Student: The target is a TIGR03618 family F420-dependent PPOX class oxidoreductase.

Target sequence: MASIPAEFQDLFEKQTFAHIATLLPNGAPHVTPVWIDYDADADRLLVNTERDRRKEKNVRNDPRVAVSMTDPDNPYRMLSVTGEVDELTTDGAREHIDELAQRYVGEDEYPNPIQTERVLVSIRPDHVSHFEG

Starting minibinder: SLEALDRALDDQVIRLGIDLDLIEGGLQMVASKPEYKKLREALVAAYNAVTKEFKKVEAKYNVANAEYQRLKSQ

Structure prediction before any mutation:
Amino acid sequence: MASIPAEFQDLFEKQTFAHIATLLPNGAPHVTPVWIDYDADADRLLVNTERDRRKEKNVRNDPRVAVSMTDPDNPYRMLSVTGEVDELTTDGAREHIDELAQRYVGEDEYPNPIQTERVLVSIRPDHVSHFEG
Amino acid sequence: SLEALDRALDDQVIRLGIDLDLIEGGLQMVASKPEYKKLREALVAAYNAVTKEFKKVEAKYNVANAEYQRLKSQ
Repeated sequence: MASIPAEFQDLFEKQTFAHIATLLPNGAPHVTPVWIDYDADADRLLVNTERDRRKEKNVRNDPRVAVSMTDPDNPYRMLSVTGEVDELTTDGAREHIDELAQRYVGEDEYPNPIQTERVLVSIRPDHVSHFEG
Repeated sequence: SLEALDRALDDQVIRLGIDLDLIEGGLQMVASKPEYKKLREALVAAYNAVTKEFKKVEAKYNVANAEYQRLKSQ
């Protein structure tokens, strides 16, 4: 029930923008666009953020998340995941955001400001929905 | 009151953090194509300005919250 379908794994090989929903301290949803990745060996969605960013604080407090994405080549093709964050690490996080920069914008290194440390967020998929119209 | 100030500053820290998440999301969505150069520059400027404000408010919050917690424990 919780694996990313093989036919939708191509979304993680191109410039797919995702939206991640996290929970604010008062329980209200917080949703922001993110670059998205998938570790097929671990069956984990990966989001890269920065230490002390609002979404990073949110998931440390309450690990429940949802992620929605549409195919940049077909806006009627989409994947939605409900799950929980089960790992937050700085190990390899700088290298990972540089890899994403290469995929999304063709740069060897992440071109945007970094104020603290990058944090790699691993999300266990609990529910996967997909649609293609 | 000190409790009200603590809550107001905490709310402001949260709102500025939400803004920073959005601005970084915008920076991540902007391609490096020449037609987006001015938008990217504006987003970097906004990111820097909001970061500066966030740090100022966070410092005020940390001071107010430390005093609030000290008085509450008495």

All structures and binding changes here are computed, not measured.

What are Leu20 to Phe, Glu24 to Asp and Leu27 to Gly together likely to do to binding?

Tutor: Likely diminish it greatly. In the parent, the best design so far, Glu24 forms salt bridges with target Arg53 and Arg118, Leu27 rests against target Asn112, and Leu20 grazes Arg53. The variant has no reliable predicted placement, so its contacts are unknown and no single mutation can be blamed.

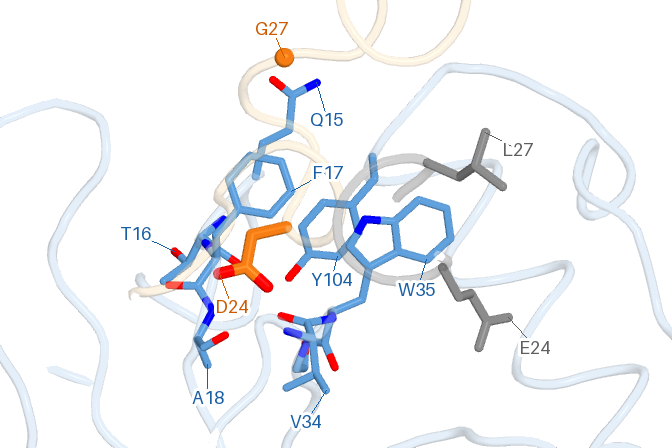
Glu24 to Asp and Leu27 to Gly, overlaid on the parent's pose, with old side chains gray, new ones orange and target residues, including Phe17 and Trp35, blue. Dashes in these pictures mark polar contacts in a single prediction; only those that persist from model to model count as bonds in the text.

Student: Is the design with Ile18 to Leu and Asp21 to Gly better, worse or the same as the parent?

Tutor: Far worse, by prediction, with no dependable binding position. Ile18 normally lies against target Leu24 and His30. Asp21 hydrogen-bonds to His30 and the backbone of target Lys55, and pairs with that lysine's charge. Glycine has no side chain for this, which may explain the loss.

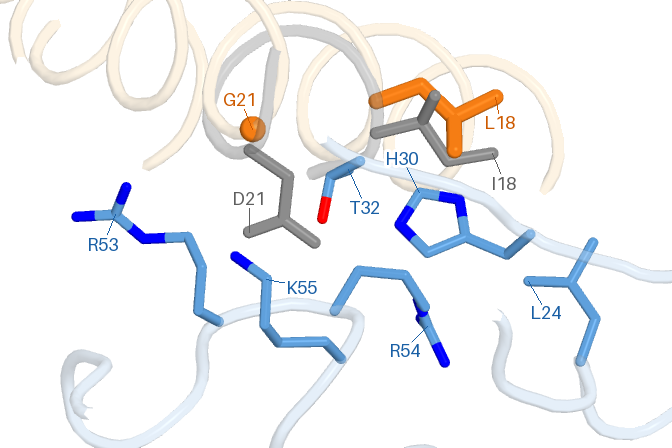
Asp21 to Gly and Ile18 to Leu, with target Leu24, His30 and Lys55.

Student: I need a binder at least as good as the parent. Does Ile14 to Tyr with Leu27 to Thr clear that bar?

Tutor: No, it is predicted to fall far short. The parent sets Ile14 against target Pro25 and Leu27 against target Asn112. A bulky ring or a short polar group might fit those spots poorly, but the variant's placement is too uncertain to tell.

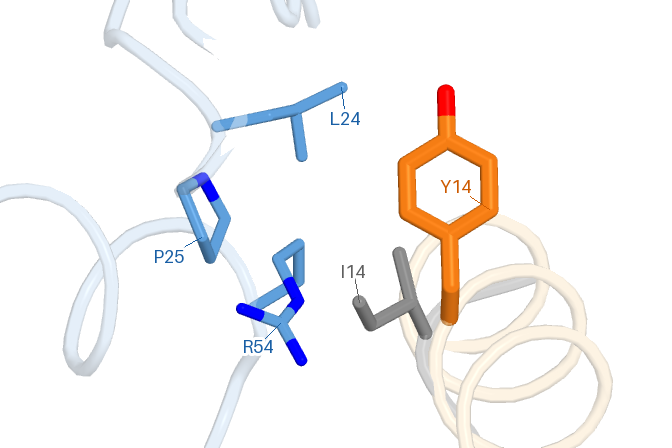
Ile14 to Tyr, with target Leu24, Pro25 and Arg54.

Student: Briefly: Leu20 to Phe plus Asp21 to Glu, and binding?

Tutor: Predicted to impair it severely, leaving no trustworthy complex. Phenylalanine adds bulk where Leu20 only brushes target Arg53. Glutamate keeps the charge of Asp21 but is one carbon longer, perhaps too long for the same bond to target His30.

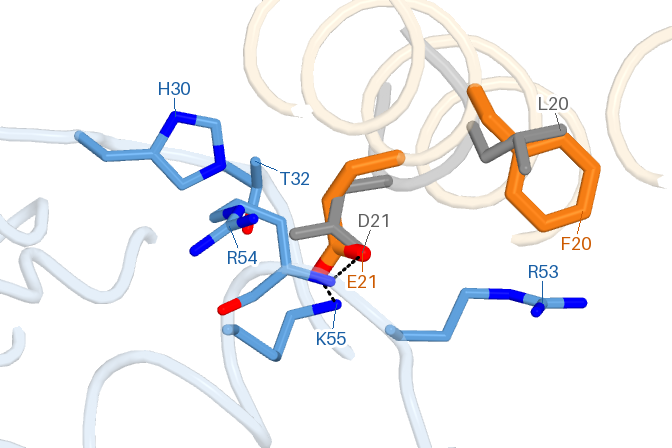
Asp21 to Glu and Leu20 to Phe, with target His30, Arg53 and Lys55.

Student: How do Ile14 to Leu, Asp21 to Ala and Glu58 to Lys change affinity?

Tutor: They probably lower it sharply, and the model cannot place the binder reliably. Alanine lacks the carboxylate that engages target His30 and Lys55. Leu14 also changes the shape facing target Pro25, and Lys58 could repel target Lys57, so the causes are entangled.

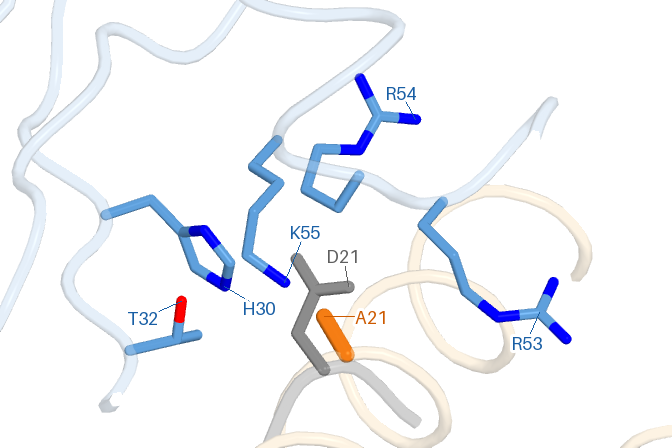
Asp21 to Ala, with target His30, Arg54 and Lys55.

Student: Is the design with Tyr47 to Leu and Phe54 to Lys a weaker or stronger partner?

Tutor: Stronger, the prediction suggests, and it becomes the parent. On the second helix, Leu47 gives up tyrosine's hydrogen bond to target Arg53 but still nestles against target Pro113 and Gln115. Binder Asp21 gains a hydrogen bond to the backbone of target Arg54, and binder Thr51 gains one to Gln115, so the helices may sit better. Lys54 lies near the like charge of target Lys57, which does not explain a gain.

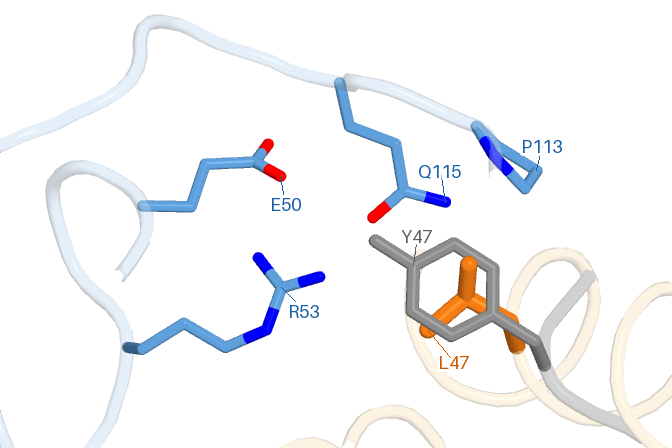
Tyr47 to Leu, with target Arg53, Pro113 and Gln115.

Student: What are Asp21 to Leu and Met29 to Val likely to do to binding?

Tutor: Likely diminish it greatly, with no convincing complex predicted. Leucine cannot make aspartate's polar bonds to target His30, Arg54 and Lys55, and valine may lack methionine's reach toward target Phe17 and Pro33.

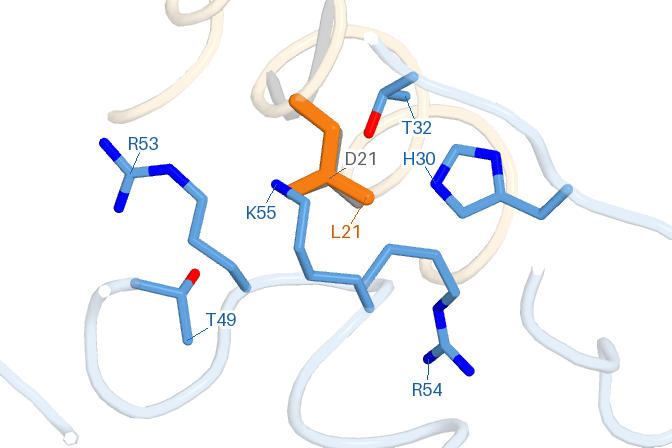
Asp21 to Leu, overlaid on the parent's pose, with target His30, Arg54 and Lys55.

Student: With Ala31 to Tyr, Leu47 to Ala and Lys54 to Tyr, is binding better, worse or the same?

Tutor: Far worse, as modelled. Tyr31 in the binder's loop reaches target Val105, Glu107 and Pro111, and Tyr54 hydrogen-bonds to target Lys57. However, Ala47 loses touch with target Pro113 and Gln115, and the second helix loses hydrogen bonds to Pro111 and Gln115. The new rings may come at the cost of how that helix sits.

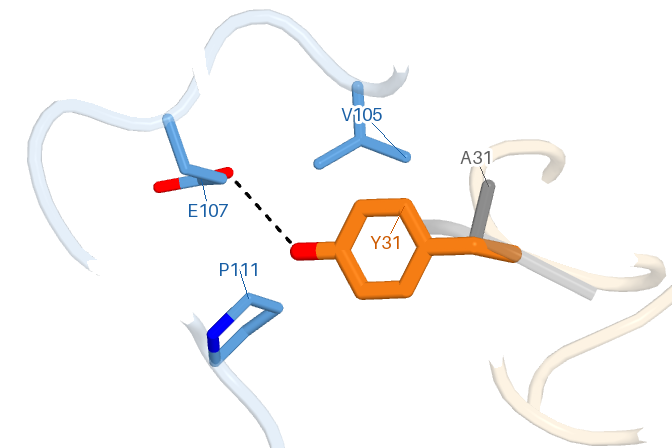
Ala31 to Tyr, with target Val105, Glu107 and Pro111.

Student: Does Leu22 to Val with Gln28 to Asp at least match the parent?

Tutor: Yes, it is predicted to surpass it, and both mutations carry forward. Val22, like leucine, only skims target Thr32. Asp28 loses glutamine's side-chain bond to the backbone of target Trp35, but stays against that residue and hydrogen-bonds to target Asn112 as well as Tyr110. Binder Glu24 trades its Tyr110 bond for one to target Thr49 and a salt bridge with target Lys55. This rearranged polar network plausibly supplies the gain.

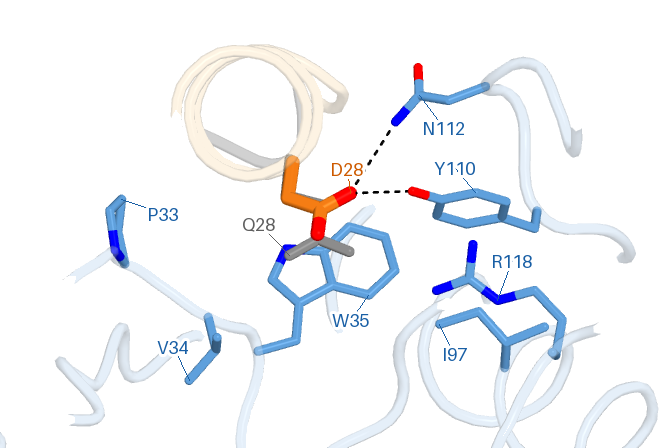
Gln28 to Asp, with target Trp35, Tyr110 and Asn112.

Student: Briefly: Arg40 to Asn plus Glu41 to Ala, and binding?

Tutor: Essentially no predicted effect, so the parent stays. The shorter Asn40 loses arginine's hydrogen bonds to target Asn112 and the Pro111 backbone, while binder Ser32 gains one to target Glu107, perhaps compensating. Position 41 makes no lasting contact either way.

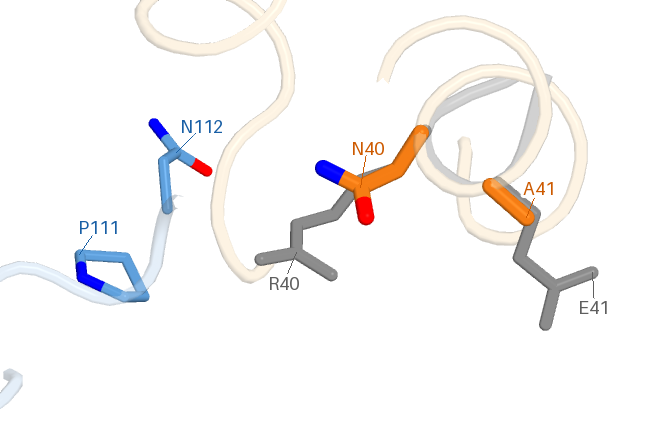
Arg40 to Asn and Glu41 to Ala, with target Pro111 and Asn112.

Student: How do Asp21 to Glu and Asp28 to Asn change affinity?

Tutor: They are expected to lower it sharply. Glu21 keeps the salt bridge with target Lys55 but loses target His30. Neutral Asn28 still bonds to target Tyr110 and Asn112, but its backbone bond to target Trp35 goes. Binder Glu24 also loses its links to target Thr49 and Lys55. Exact length and charge seem to matter in this network.

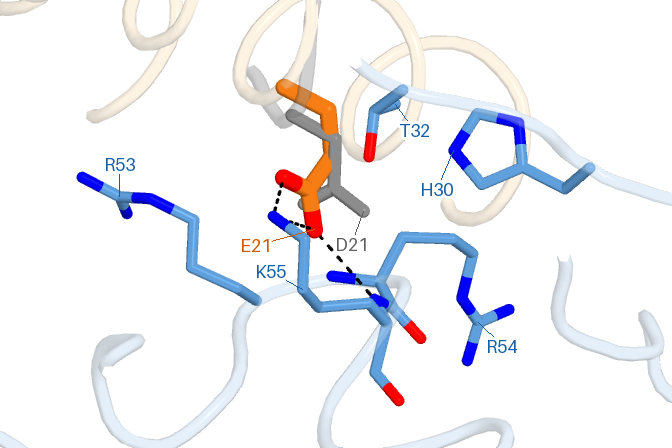
Asp21 to Glu, with target His30, Thr32 and Lys55.

Student: Do Asp21 to Trp, Arg40 to Tyr and Asn48 to His make a weaker or stronger partner?

Tutor: Much weaker, it appears, with no settled placement predicted. Tryptophan is probably too large and nonpolar for aspartate's niche by target His30 and Lys55. The other mutations replace an arginine bonded to target Pro111 and Asn112 and an asparagine grazing target Gln115, and their share is unclear.

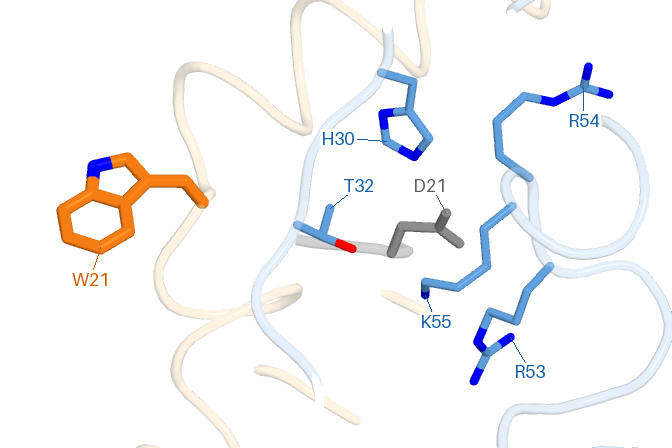
Asp21 to Trp, overlaid on the parent's pose, with target His30, Arg54 and Lys55.

Student: What are Met29 to Arg and Val44 to Leu likely to do to binding?

Tutor: Likely diminish it, according to the model. Met29 covers target Phe17 and Pro33, whereas Arg29 keeps only Phe17, and its charge probably suits that nonpolar patch less. Leu44 meets target Pro113 as valine does. Hydrogen bonds to target Thr49 and Asn112 are lost elsewhere.

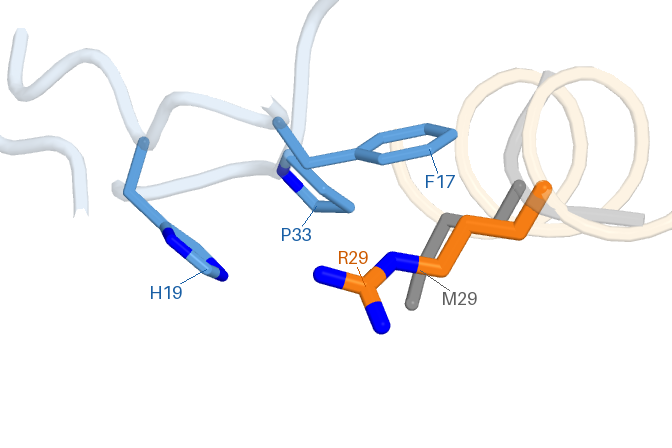
Met29 to Arg, with target Phe17, His19 and Pro33.

Student: Is Glu24 to Asp with Asp28 to Glu better, worse or the same?

Tutor: Far worse in the prediction, despite the unchanged charge. Asp24 still touches target Arg53 but loses its salt bridges. The longer Glu28 leaves target Trp35 and pairs with target Arg53 and Arg118 instead. The binder shifts, losing bonds to the backbones of target Arg54 and Pro111, which suggests that where each charge sits matters.

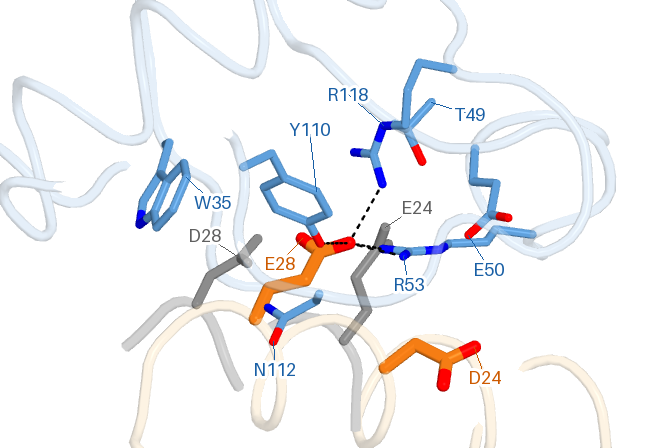
Asp28 to Glu and Glu24 to Asp, with target Trp35, Arg53 and Arg118.

Student: Is the design with Asp6 to Val, Gly25 to Ala and Ser32 to Gly at least as good as the parent?

Tutor: Yes, it surpasses it in predicted binding and becomes the parent. Ala25 sets a methyl group against target Pro33, which glycine hardly reaches, and alanine generally steadies helices. Position 6 has no lasting target contact either way, and Gly32 loosens contact with target Val105. Ala25 is the likeliest contributor, though it is not tested alone.

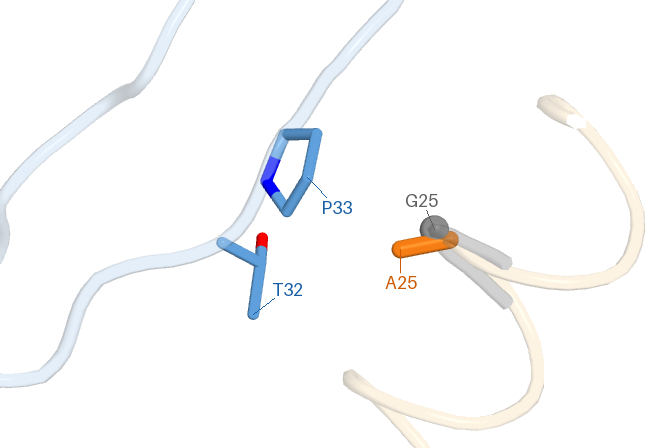
Gly25 to Ala, with target Thr32 and Pro33.

Student: Briefly: Ile18 to Val, Glu24 to Asp and Leu47 to Gly, and binding?

Tutor: No clear predicted effect, and the parent stays. Val18 keeps target His30 but loses target Leu24. Asp24 retains a salt bridge only with target Arg53, and Gly47 gives up the packing against target Pro113 and Gln115. Binder Leu20 now leans on Arg53, but the contacts hardly explain why these losses are tolerated.

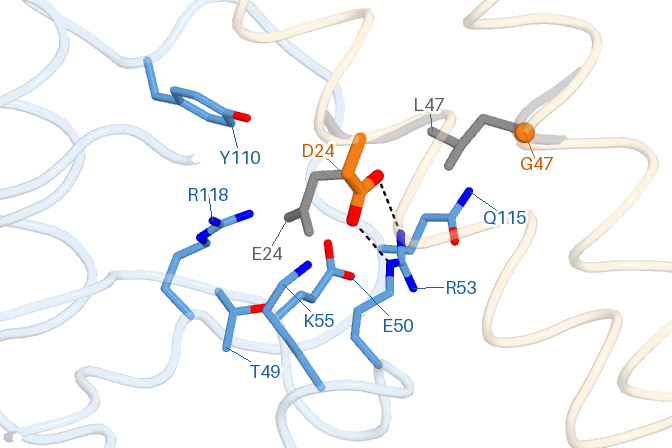
Glu24 to Asp and Leu47 to Gly, with target Arg53, Gln115 and Arg118.

Student: How do Glu24 to Trp, Met29 to Phe and Gly32 to Met change affinity?

Tutor: They probably lower it, as computed. Trp24 exchanges salt bridges for packing against target Arg53, Pro113 and Gln115. Phe29 keeps target Phe17 but loses Pro33, and Met32 reaches target Pro111. Binder Asp21 also loses its salt bridge with target Lys55. The added bulk apparently cannot replace the charge pairing.

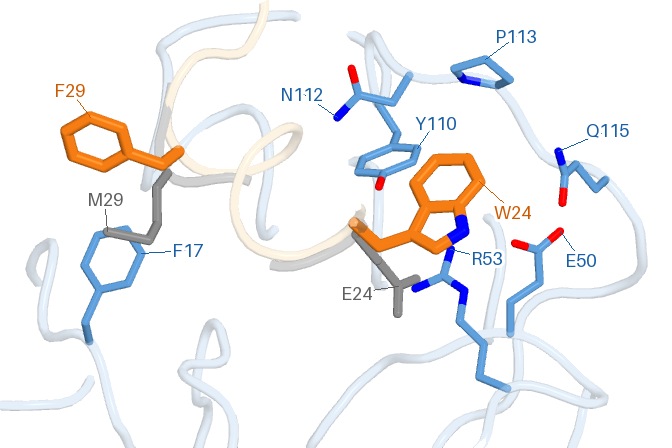
Glu24 to Trp and Met29 to Phe, with target Phe17, Arg53 and Pro113.

Student: Do Asp21 to Tyr, Asn48 to Tyr and Lys54 to Gln make a weaker or stronger partner?

Tutor: Much weaker, the model suggests. Tyr21 lies against target Thr32 and Lys55 without aspartate's hydrogen bonds or salt bridge, and binder Glu24 loses its pairing with target Arg53. Tyr48 gains contact with target Pro113 and Gln115, and Gln54 removes the like charge near target Lys57, but these apparently cannot compensate.

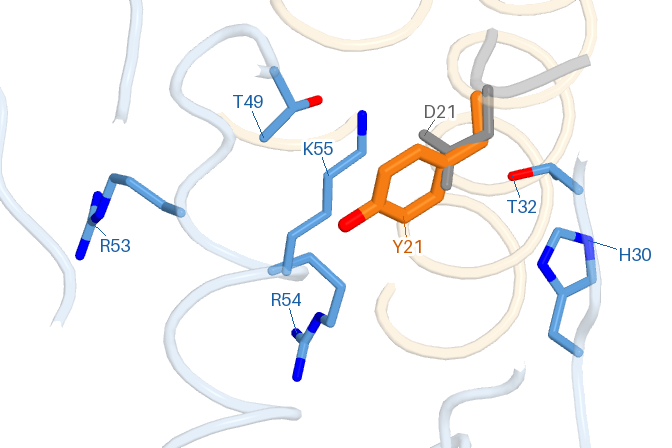
Asp21 to Tyr, with target His30, Thr32 and Lys55.

Student: Which design is best overall?

Tutor: The one combining Asp6 to Val, Leu22 to Val, Gly25 to Ala, Gln28 to Asp, Ser32 to Gly, Tyr47 to Leu and Phe54 to Lys. It is predicted to bind far better than the start, with a confidently modelled interface.

Its sequence: SLEALVRALDDQVIRLGIDLDVIEAGLDMVAGKPEYKKLREALVAALNAVTKEKKKVEAKYNVANAEYQRLKSQ

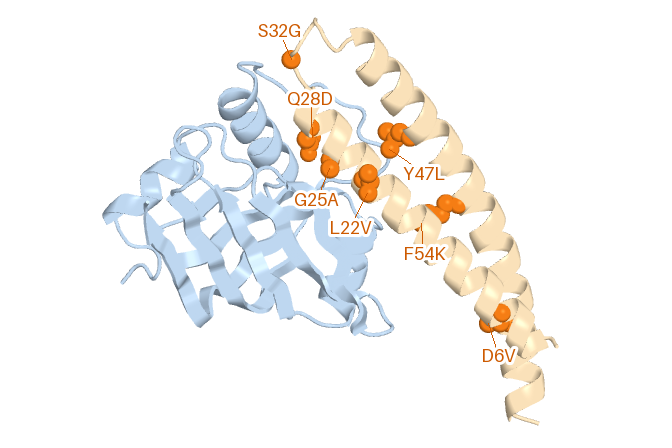
The whole final complex, with the target pale blue, the binder pale orange and side chains that differ from the start as orange spheres.

Student: What does this target want from a binder?

Tutor: The predictions favor precisely placed acids on the first helix. Asp21 engages target His30, Arg54 and Lys55, and every design replacing it fares far worse, though always with other mutations present. Asp28 suits target Trp35, Tyr110 and Asn112. An acid at 24 faces target Arg53, where glutamate reaches more partners but aspartate is tolerated in one combination.

Around these, they favor modest nonpolar side chains: Ile14 on target Pro25, Ile18 on target Leu24 and His30, Ala25 on target Pro33, and Met29 across target Phe17 and Pro33. On the second helix, Val44, Leu47 and Thr51 cover target Pro113 and Gln115, although Leu47, like Arg40, appears replaceable in some settings.

They argue against removing or lengthening the aspartates at 21 and 28, putting a positive charge at 29, or trading salt bridges for large aromatic rings.